# Side-chain changes in a nanobody against a HypC-family chaperone

The starting design is a nanobody (VHH) modelled against a HypC/HybG/HupF family hydrogenase formation chaperone from an Acidimicrobiia bacterium.

Target sequence: MCIGVPGQIVSISEAHAIVDFNGTSRNVSLLTLPEALAGDWIIAHSGFAVKRISPEEATESIKYLVDALDGPDVGSNTEGSIV

Starting nanobody: QVQLQESGGGLVQAGGSLTLSCAVSGLTASDYLLGWFRQAPGKEREFVAAIFSSDGAAYYTDSVKGRFTISRDNAKNTVFLQMNSLKPEDTAVYYCAAIIHRYSPRTGTWYDEVYWGQGTQVTVSS

Predicted complex (target, then binder):
Amino acid sequence: MCIGVPGQIVSISEAHAIVDFNGTSRNVSLLTLPEALAGDWIIAHSGFAVKRISPEEATESIKYLVDALDGPDVGSNTEGSIV
Amino acid sequence: QVQLQESGGGLVQAGGSLTLSCAVSGLTASDYLLGWFRQAPGKEREFVAAIFSSDGAAYYTDSVKGRFTISRDNAKNTVFLQMNSLKPEDTAVYYCAAIIHRYSPRTGTWYDEVYWGQGTQVTVSS
Repeated sequence: MCIGVPGQIVSISEAHAIVDFNGTSRNVSLLTLPEALAGDWIIAHSGFAVKRISPEEATESIKYLVDALDGPDVGSNTEGSIV
Repeated sequence: QVQLQESGGGLVQAGGSLTLSCAVSGLTASDYLLGWFRQAPGKEREFVAAIFSSDGAAYYTDSVKGRFTISRDNAKNTVFLQMNSLKPEDTAVYYCAAIIHRYSPRTGTWYDEVYWGQGTQVTVSS
């Protein structure tokens, strides 16, 4: 089951955004979220921005992802890119 | 060729319900969005709802959340929009669309490849 990944809009040009997904920038279509502005946190699915989220929601979403990666004994890097 | 055919539009009283259908053929991409957009007189076409082919996740513009439901019959390649609690502000031509977010190596740019249906009129009277 795919879930959306949170990202922060860095810049917008002609209905597309460059979005930072935890250090990785990707192009994302704003066709499905035309009201988005630079600095907004969003959820992306298959290259489309589908929802604006609050900074608090983004922080919680990122915290869950980081907690899943940081074990007390061994650090592991398991990252599914859902964009 | 990708073809989209809408049906189910009509005249309905405020508070009423209507189901739109869109038959989709010829789509071969593995990751795409199927969606509904609408255009009221004198306005730009606006996003209404989308459903993704990969996992069936659905998303809605704020003004229709809780009233509209997008769904898909995978076996029939048909997309539906169930519209409940209709308001006069919902009056528009509704377009079905298939959309793919693509990268062109030739131009080095990302773009949206959009296939539109011809539209179906929904009119909500008070």

Numbering runs sequentially along each chain, without an antibody scheme. Structures and binding outcomes here are all computed, not measured.

The nanobody's Leu33 (CDR1), Phe52 (CDR2) and Ile99 (CDR3) gather around target Phe48. In CDR2, Asp55 hydrogen-bonds to target His45, and Tyr59 rests against target His45 and Val50. In CDR3, His101 and Asp112 hydrogen-bond to target Asn27 and Ser29 respectively, while Trp110 leans on that asparagine. Framework Phe37 and Phe47 cover target Leu31 and Thr32.

Each trial makes one change to the best design so far and is compared with it.

## Trial 1: phenylalanine 52 to arginine

What happens when this CDR2 ring becomes a long, charged chain?

Prediction: Computed binding goes down sharply. The binder's Phe52 lies against target His45, Ser46, Phe48 and Val50, and with arginine the complex cannot be placed reliably. This partly hydrophobic patch probably accommodates a charge poorly.

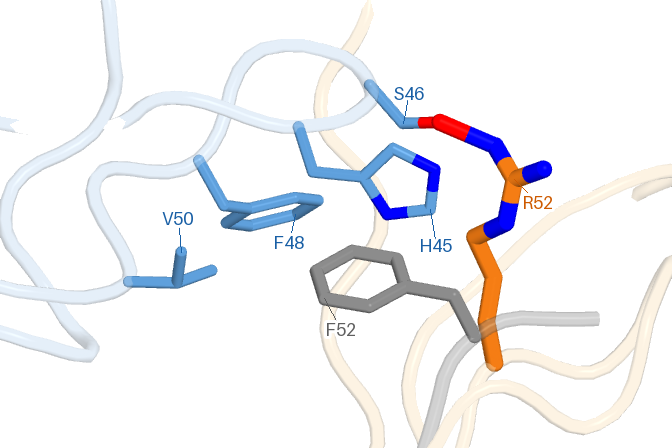
Phenylalanine 52 (gray) to arginine (orange), with target His45, Ser46, Phe48 and Val50 (blue). These views use one predicted model apiece and draw its polar contacts as dashes; some don't hold up in repeat predictions, and the text doesn't count them.

## Trial 2: phenylalanine 52 to tyrosine

What does adding a hydroxyl to the ring do?

Prediction: The variant ranks lower. Phenylalanine's contacts around target Phe48 give way to an uncertain binding arrangement. The hydroxyl may lack room or a partner.

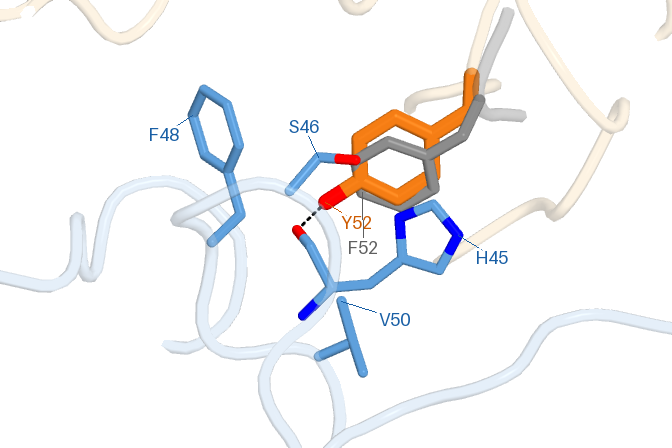
Phenylalanine 52 to tyrosine, beside target His45, Ser46, Phe48 and Val50.

## Trial 3: phenylalanine 52 to asparagine

How does a small amide fare here?

Prediction: It underperforms in silico. Again no dependable model of the complex emerges. Asparagine presumably offers too little nonpolar surface to cover target Phe48 and Val50 as the ring does.

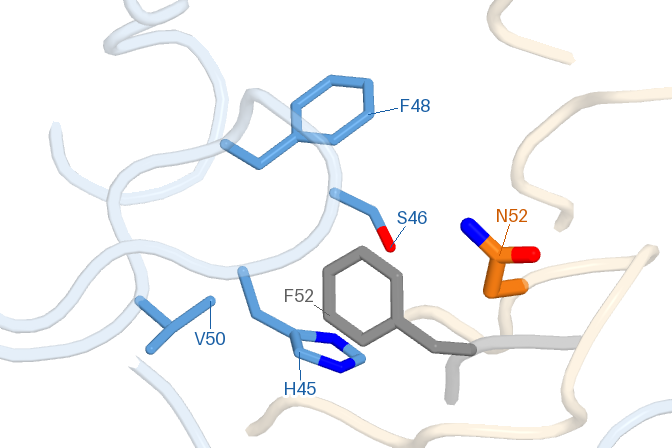
Phenylalanine 52 to asparagine, near target His45, Ser46, Phe48 and Val50.

## Trial 4: valine 114 to isoleucine

Does an extra carbon at this CDR3 position matter?

Prediction: The ranking is about the same. Both side chains only graze target Leu31, so the added carbon appears to bury little. Valine stays.

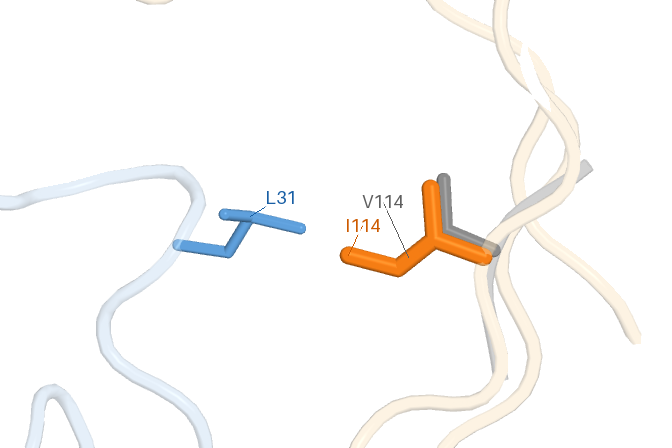
Valine 114 to isoleucine, with target Leu31.

## Trial 5: aspartate 55 to leucine

What follows from making this CDR2 residue nonpolar?

Prediction: The predicted effect is negative. Aspartate touches and hydrogen-bonds to target His45, whereas leucine keeps no lasting hold on the target. A new hydrogen bond from binder Asp31 to target Ser46 apparently fails to compensate.

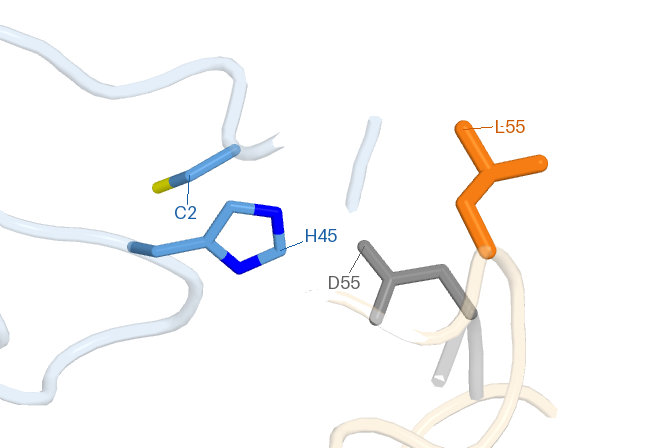
Aspartate 55 to leucine, with target Cys2 and His45.

## Trial 6: alanine 57 to tryptophan

How does a large ring do at this CDR2 position?

Prediction: Computed binding goes down. Alanine brushes target His45, but tryptophan finds no consistent partner. Its bulk may disturb the loop, though the contacts do not establish this.

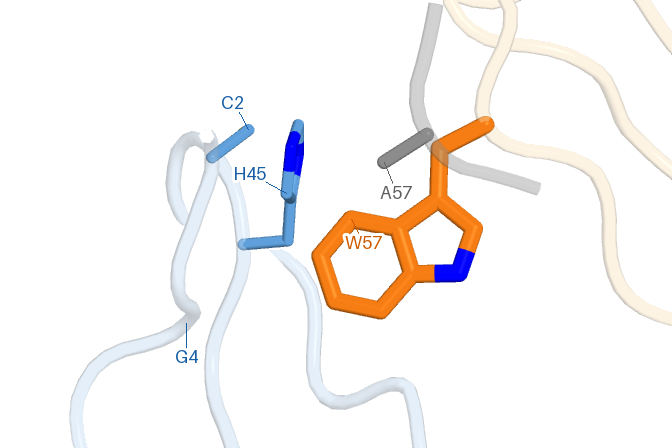
Alanine 57 to tryptophan, near target Cys2, Gly4 and His45.

## Trial 7: tyrosine 111 to leucine

What if this CDR3 ring becomes aliphatic?

Prediction: Computed binding is essentially unchanged. Either residue just skims target His16, suggesting that the ring contributes little. Tyrosine stays.

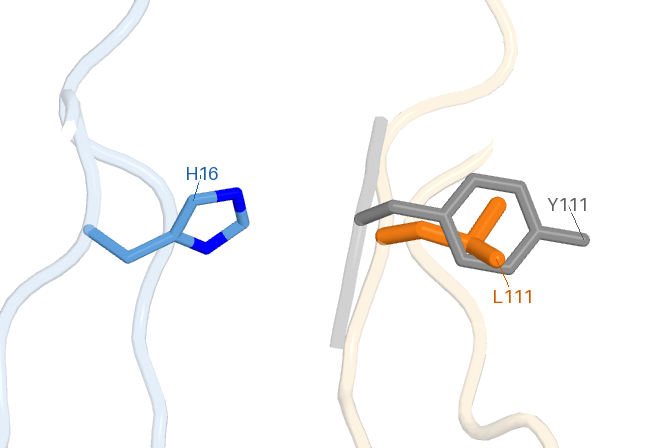
Tyrosine 111 to leucine, beside target His16.

## Trial 8: isoleucine 100 to arginine

What does a positive charge do at this CDR3 position?

Prediction: The variant outperforms in silico and becomes the best design so far. Arginine, like isoleucine, only grazes target Phe48, but the neighbouring binder His101 now also rests against target Asn27. The benefit may therefore come indirectly, through how the loop sits.

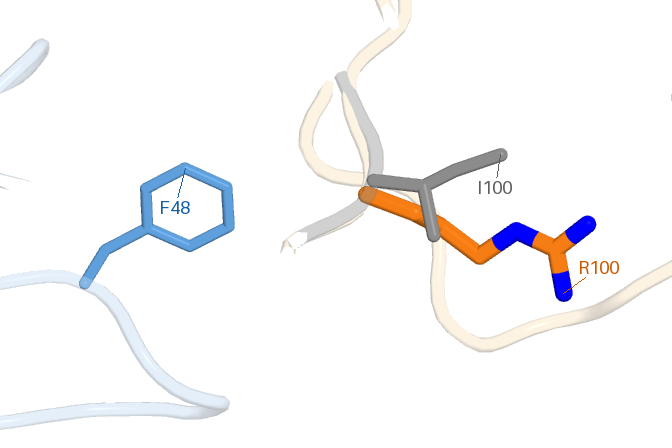
Isoleucine 100 to arginine, with target Phe48.

## Trial 9: phenylalanine 52 to histidine

How does a smaller, polar ring compare?

Prediction: It ranks lower. Histidine stays against target His45 and hydrogen-bonds to Ser46, but gives up target Phe48 and Val50. Elsewhere, binder Tyr59 gains contact with target His45, and one same-charge pairing (binder Asp62, target Glu35) is traded for another (binder Lys65, target Lys51). The lost hydrophobic contact probably outweighs the new bond.

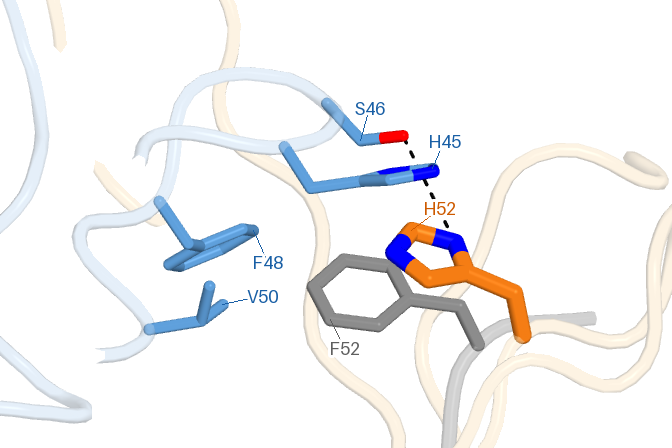
Phenylalanine 52 to histidine, with target His45, Ser46, Phe48 and Val50.

## Trial 10: aspartate 112 to tryptophan

What happens when this CDR3 acid becomes a bulky aromatic?

Prediction: The predicted effect is strongly negative. Aspartate hydrogen-bonds to target Ser29 and sits against Leu31, while tryptophan leaves the complex without a trustworthy placement. It is probably too large for this polar contact.

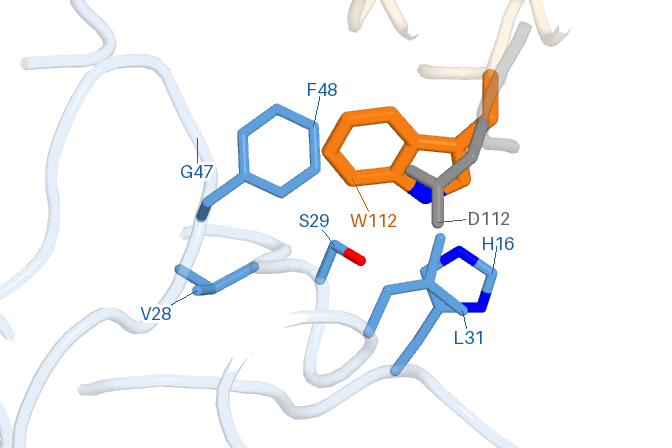
Aspartate 112 to tryptophan, among target His16, Val28, Ser29, Leu31, Gly47 and Phe48.

## Trial 11: leucine 33 to arginine

How does a long, charged chain fare in CDR1?

Prediction: The two designs rank about level, so leucine stays. Arginine exchanges leucine's contact with target Phe48 for contact and a hydrogen bond with Ser46. Binder His101 loses its bond to the backbone of target Asn27 but gains bonds to target His16 and the Gly47 backbone. The exchanges seem to cancel.

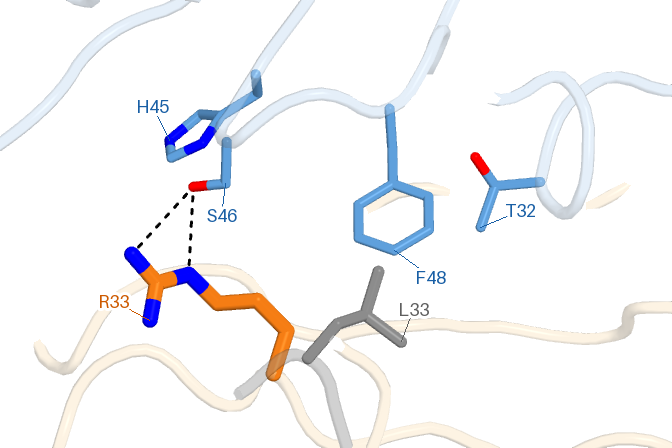
Leucine 33 to arginine, with target Thr32, His45, Ser46 and Phe48.

## Trial 12: tyrosine 111 to phenylalanine

Does removing this hydroxyl matter?

Prediction: The predicted effect is neutral, and tyrosine stays. Both rings make only glancing contact with target His16, which again suggests a peripheral position.

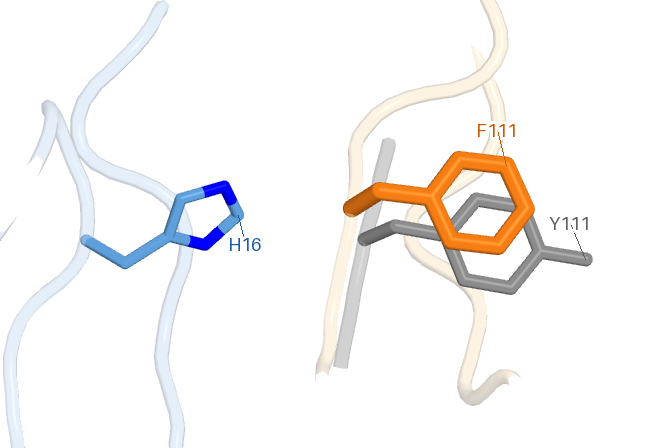
Tyrosine 111 to phenylalanine, beside target His16.

## Trial 13: aspartate 112 to serine

What does a shorter polar side chain do here?

Prediction: Serine underperforms in silico. Aspartate's hydrogen bond to target Ser29 and its firm contact with Leu31 fade to light touches on these and target His16. Serine is probably too short, and separating the like charges of binder Asp62 and target Glu35 does not offset the loss.

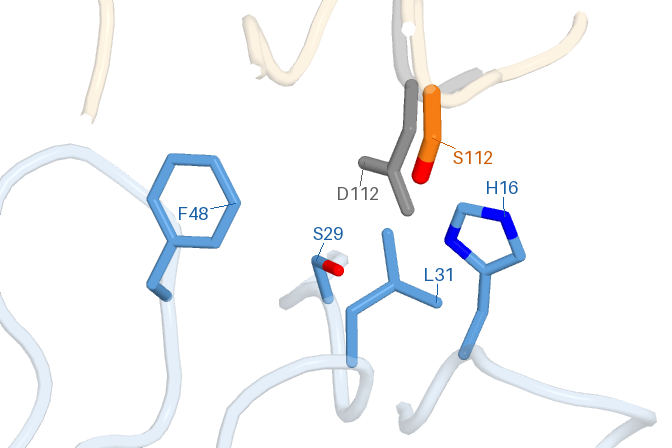
Aspartate 112 to serine, with target His16, Ser29, Leu31 and Phe48.

## Trial 14: serine 53 to threonine

What comes of adding a methyl group in CDR2?

Prediction: Computed binding goes up, and threonine joins Arg100 in the best design so far. Neither serine nor threonine consistently touches the target, but binder Tyr59 gains contact with target His45. The branched side chain may steady the loop.

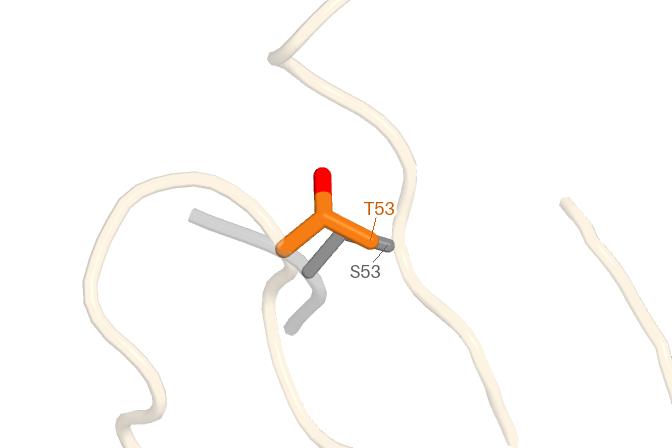
Serine 53 to threonine, with no target residue close enough to draw.

## Trial 15: valine 114 to alanine

What if this CDR3 side chain shrinks?

Prediction: The variant ranks higher, so alanine is carried forward. In this design neither valine nor alanine maintains contact with the target, and the contacts do not explain the gain.

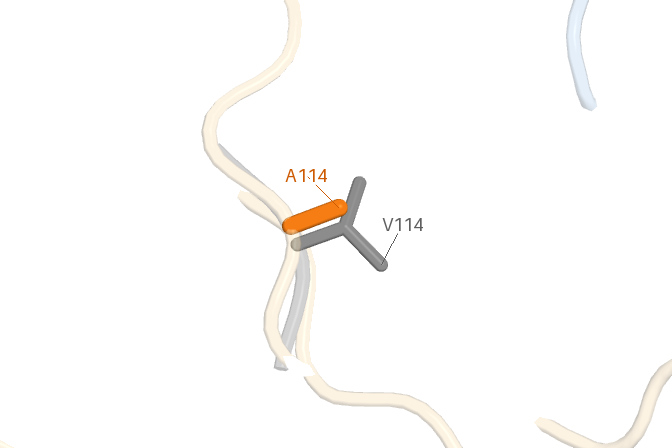
Valine 114 to alanine, with no target residue within drawing range.

## Trial 16: aspartate 112 to asparagine

How does a neutral amide compare with the acid?

Prediction: Computed binding holds roughly steady, and aspartate stays. Asparagine preserves the hydrogen bond to target Ser29, while binder His101 trades its bond to the target's Asn27 backbone for bonds to His16 and the Gly47 backbone. Alongside tryptophan and serine, this suggests that size and hydrogen bonding matter more than charge.

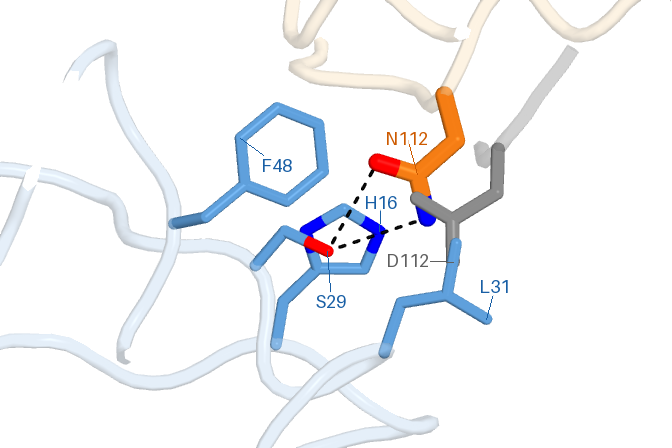
Aspartate 112 to asparagine, with target His16, Ser29, Leu31 and Phe48.

## Trial 17: leucine 33 to tyrosine

What does an aromatic ring do at this CDR1 position?

Prediction: The variant ranks far lower. Tyrosine keeps leucine's contact with target Phe48 and also touches and hydrogen-bonds to His45, while binder Asp112 gains a bond to target His16 and contact with Leu31. However, binder Phe52 loses target Phe48 and Val50, and binder Asp55 no longer nestles against target His45. The rigid ring probably displaces CDR2 in a way that flexible arginine does not.

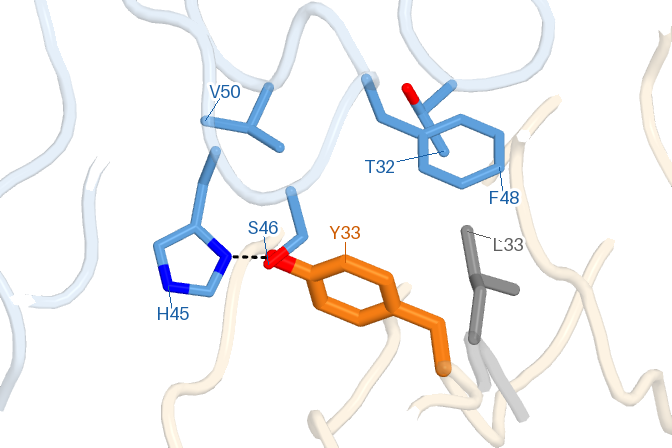
Leucine 33 to tyrosine, with target Thr32, His45, Ser46, Phe48 and Val50.

## The final design

The best design overall combines isoleucine 100 to arginine, serine 53 to threonine and valine 114 to alanine. It ranks far higher than the start, and its predicted interface is confident. The starting contacts remain, with binder Asp62 lying near the similarly charged target Glu35.

Final nanobody: QVQLQESGGGLVQAGGSLTLSCAVSGLTASDYLLGWFRQAPGKEREFVAAIFTSDGAAYYTDSVKGRFTISRDNAKNTVFLQMNSLKPEDTAVYYCAAIRHRYSPRTGTWYDEAYWGQGTQVTVSS

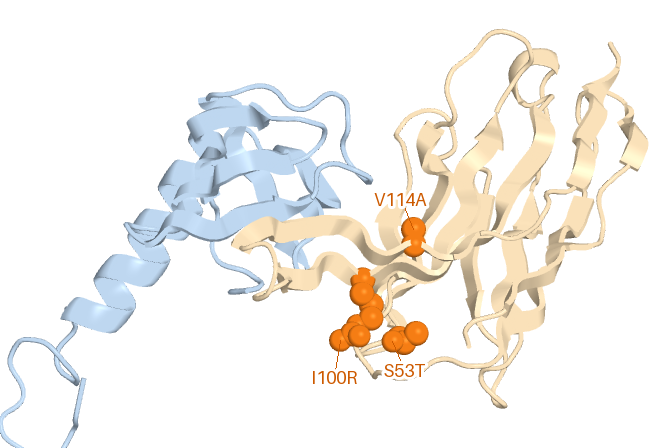
The final complex, with the target pale blue, the binder pale orange and the changed side chains as orange spheres.

## What this target wants from a binder

The predictions favor hydrophobic cover for target Phe48 and Val50. Binder position 52 does best as phenylalanine, ahead of every polar or charged replacement tried, with Leu33 and Ile99 also meeting target Phe48. Position 33 tolerates arginine but not tyrosine.

Around this core, the predictions favor well-fitted polar partners: binder Asp55 for target His45, and aspartate or asparagine at 112 for target Ser29. Binder His101, Tyr59, Trp110, Phe37 and Phe47 also carry the modelled interface, though no trial changes them.

The computed gains come from binder Arg100, Thr53 and Ala114, which touch the target little or not at all, while position 111 accepts both replacements tried. The predictions argue against tryptophan at 57 or 112, against giving up the hydrogen bonds at 55 and 112, and against new contacts that cost Phe52 its hydrophobic partners.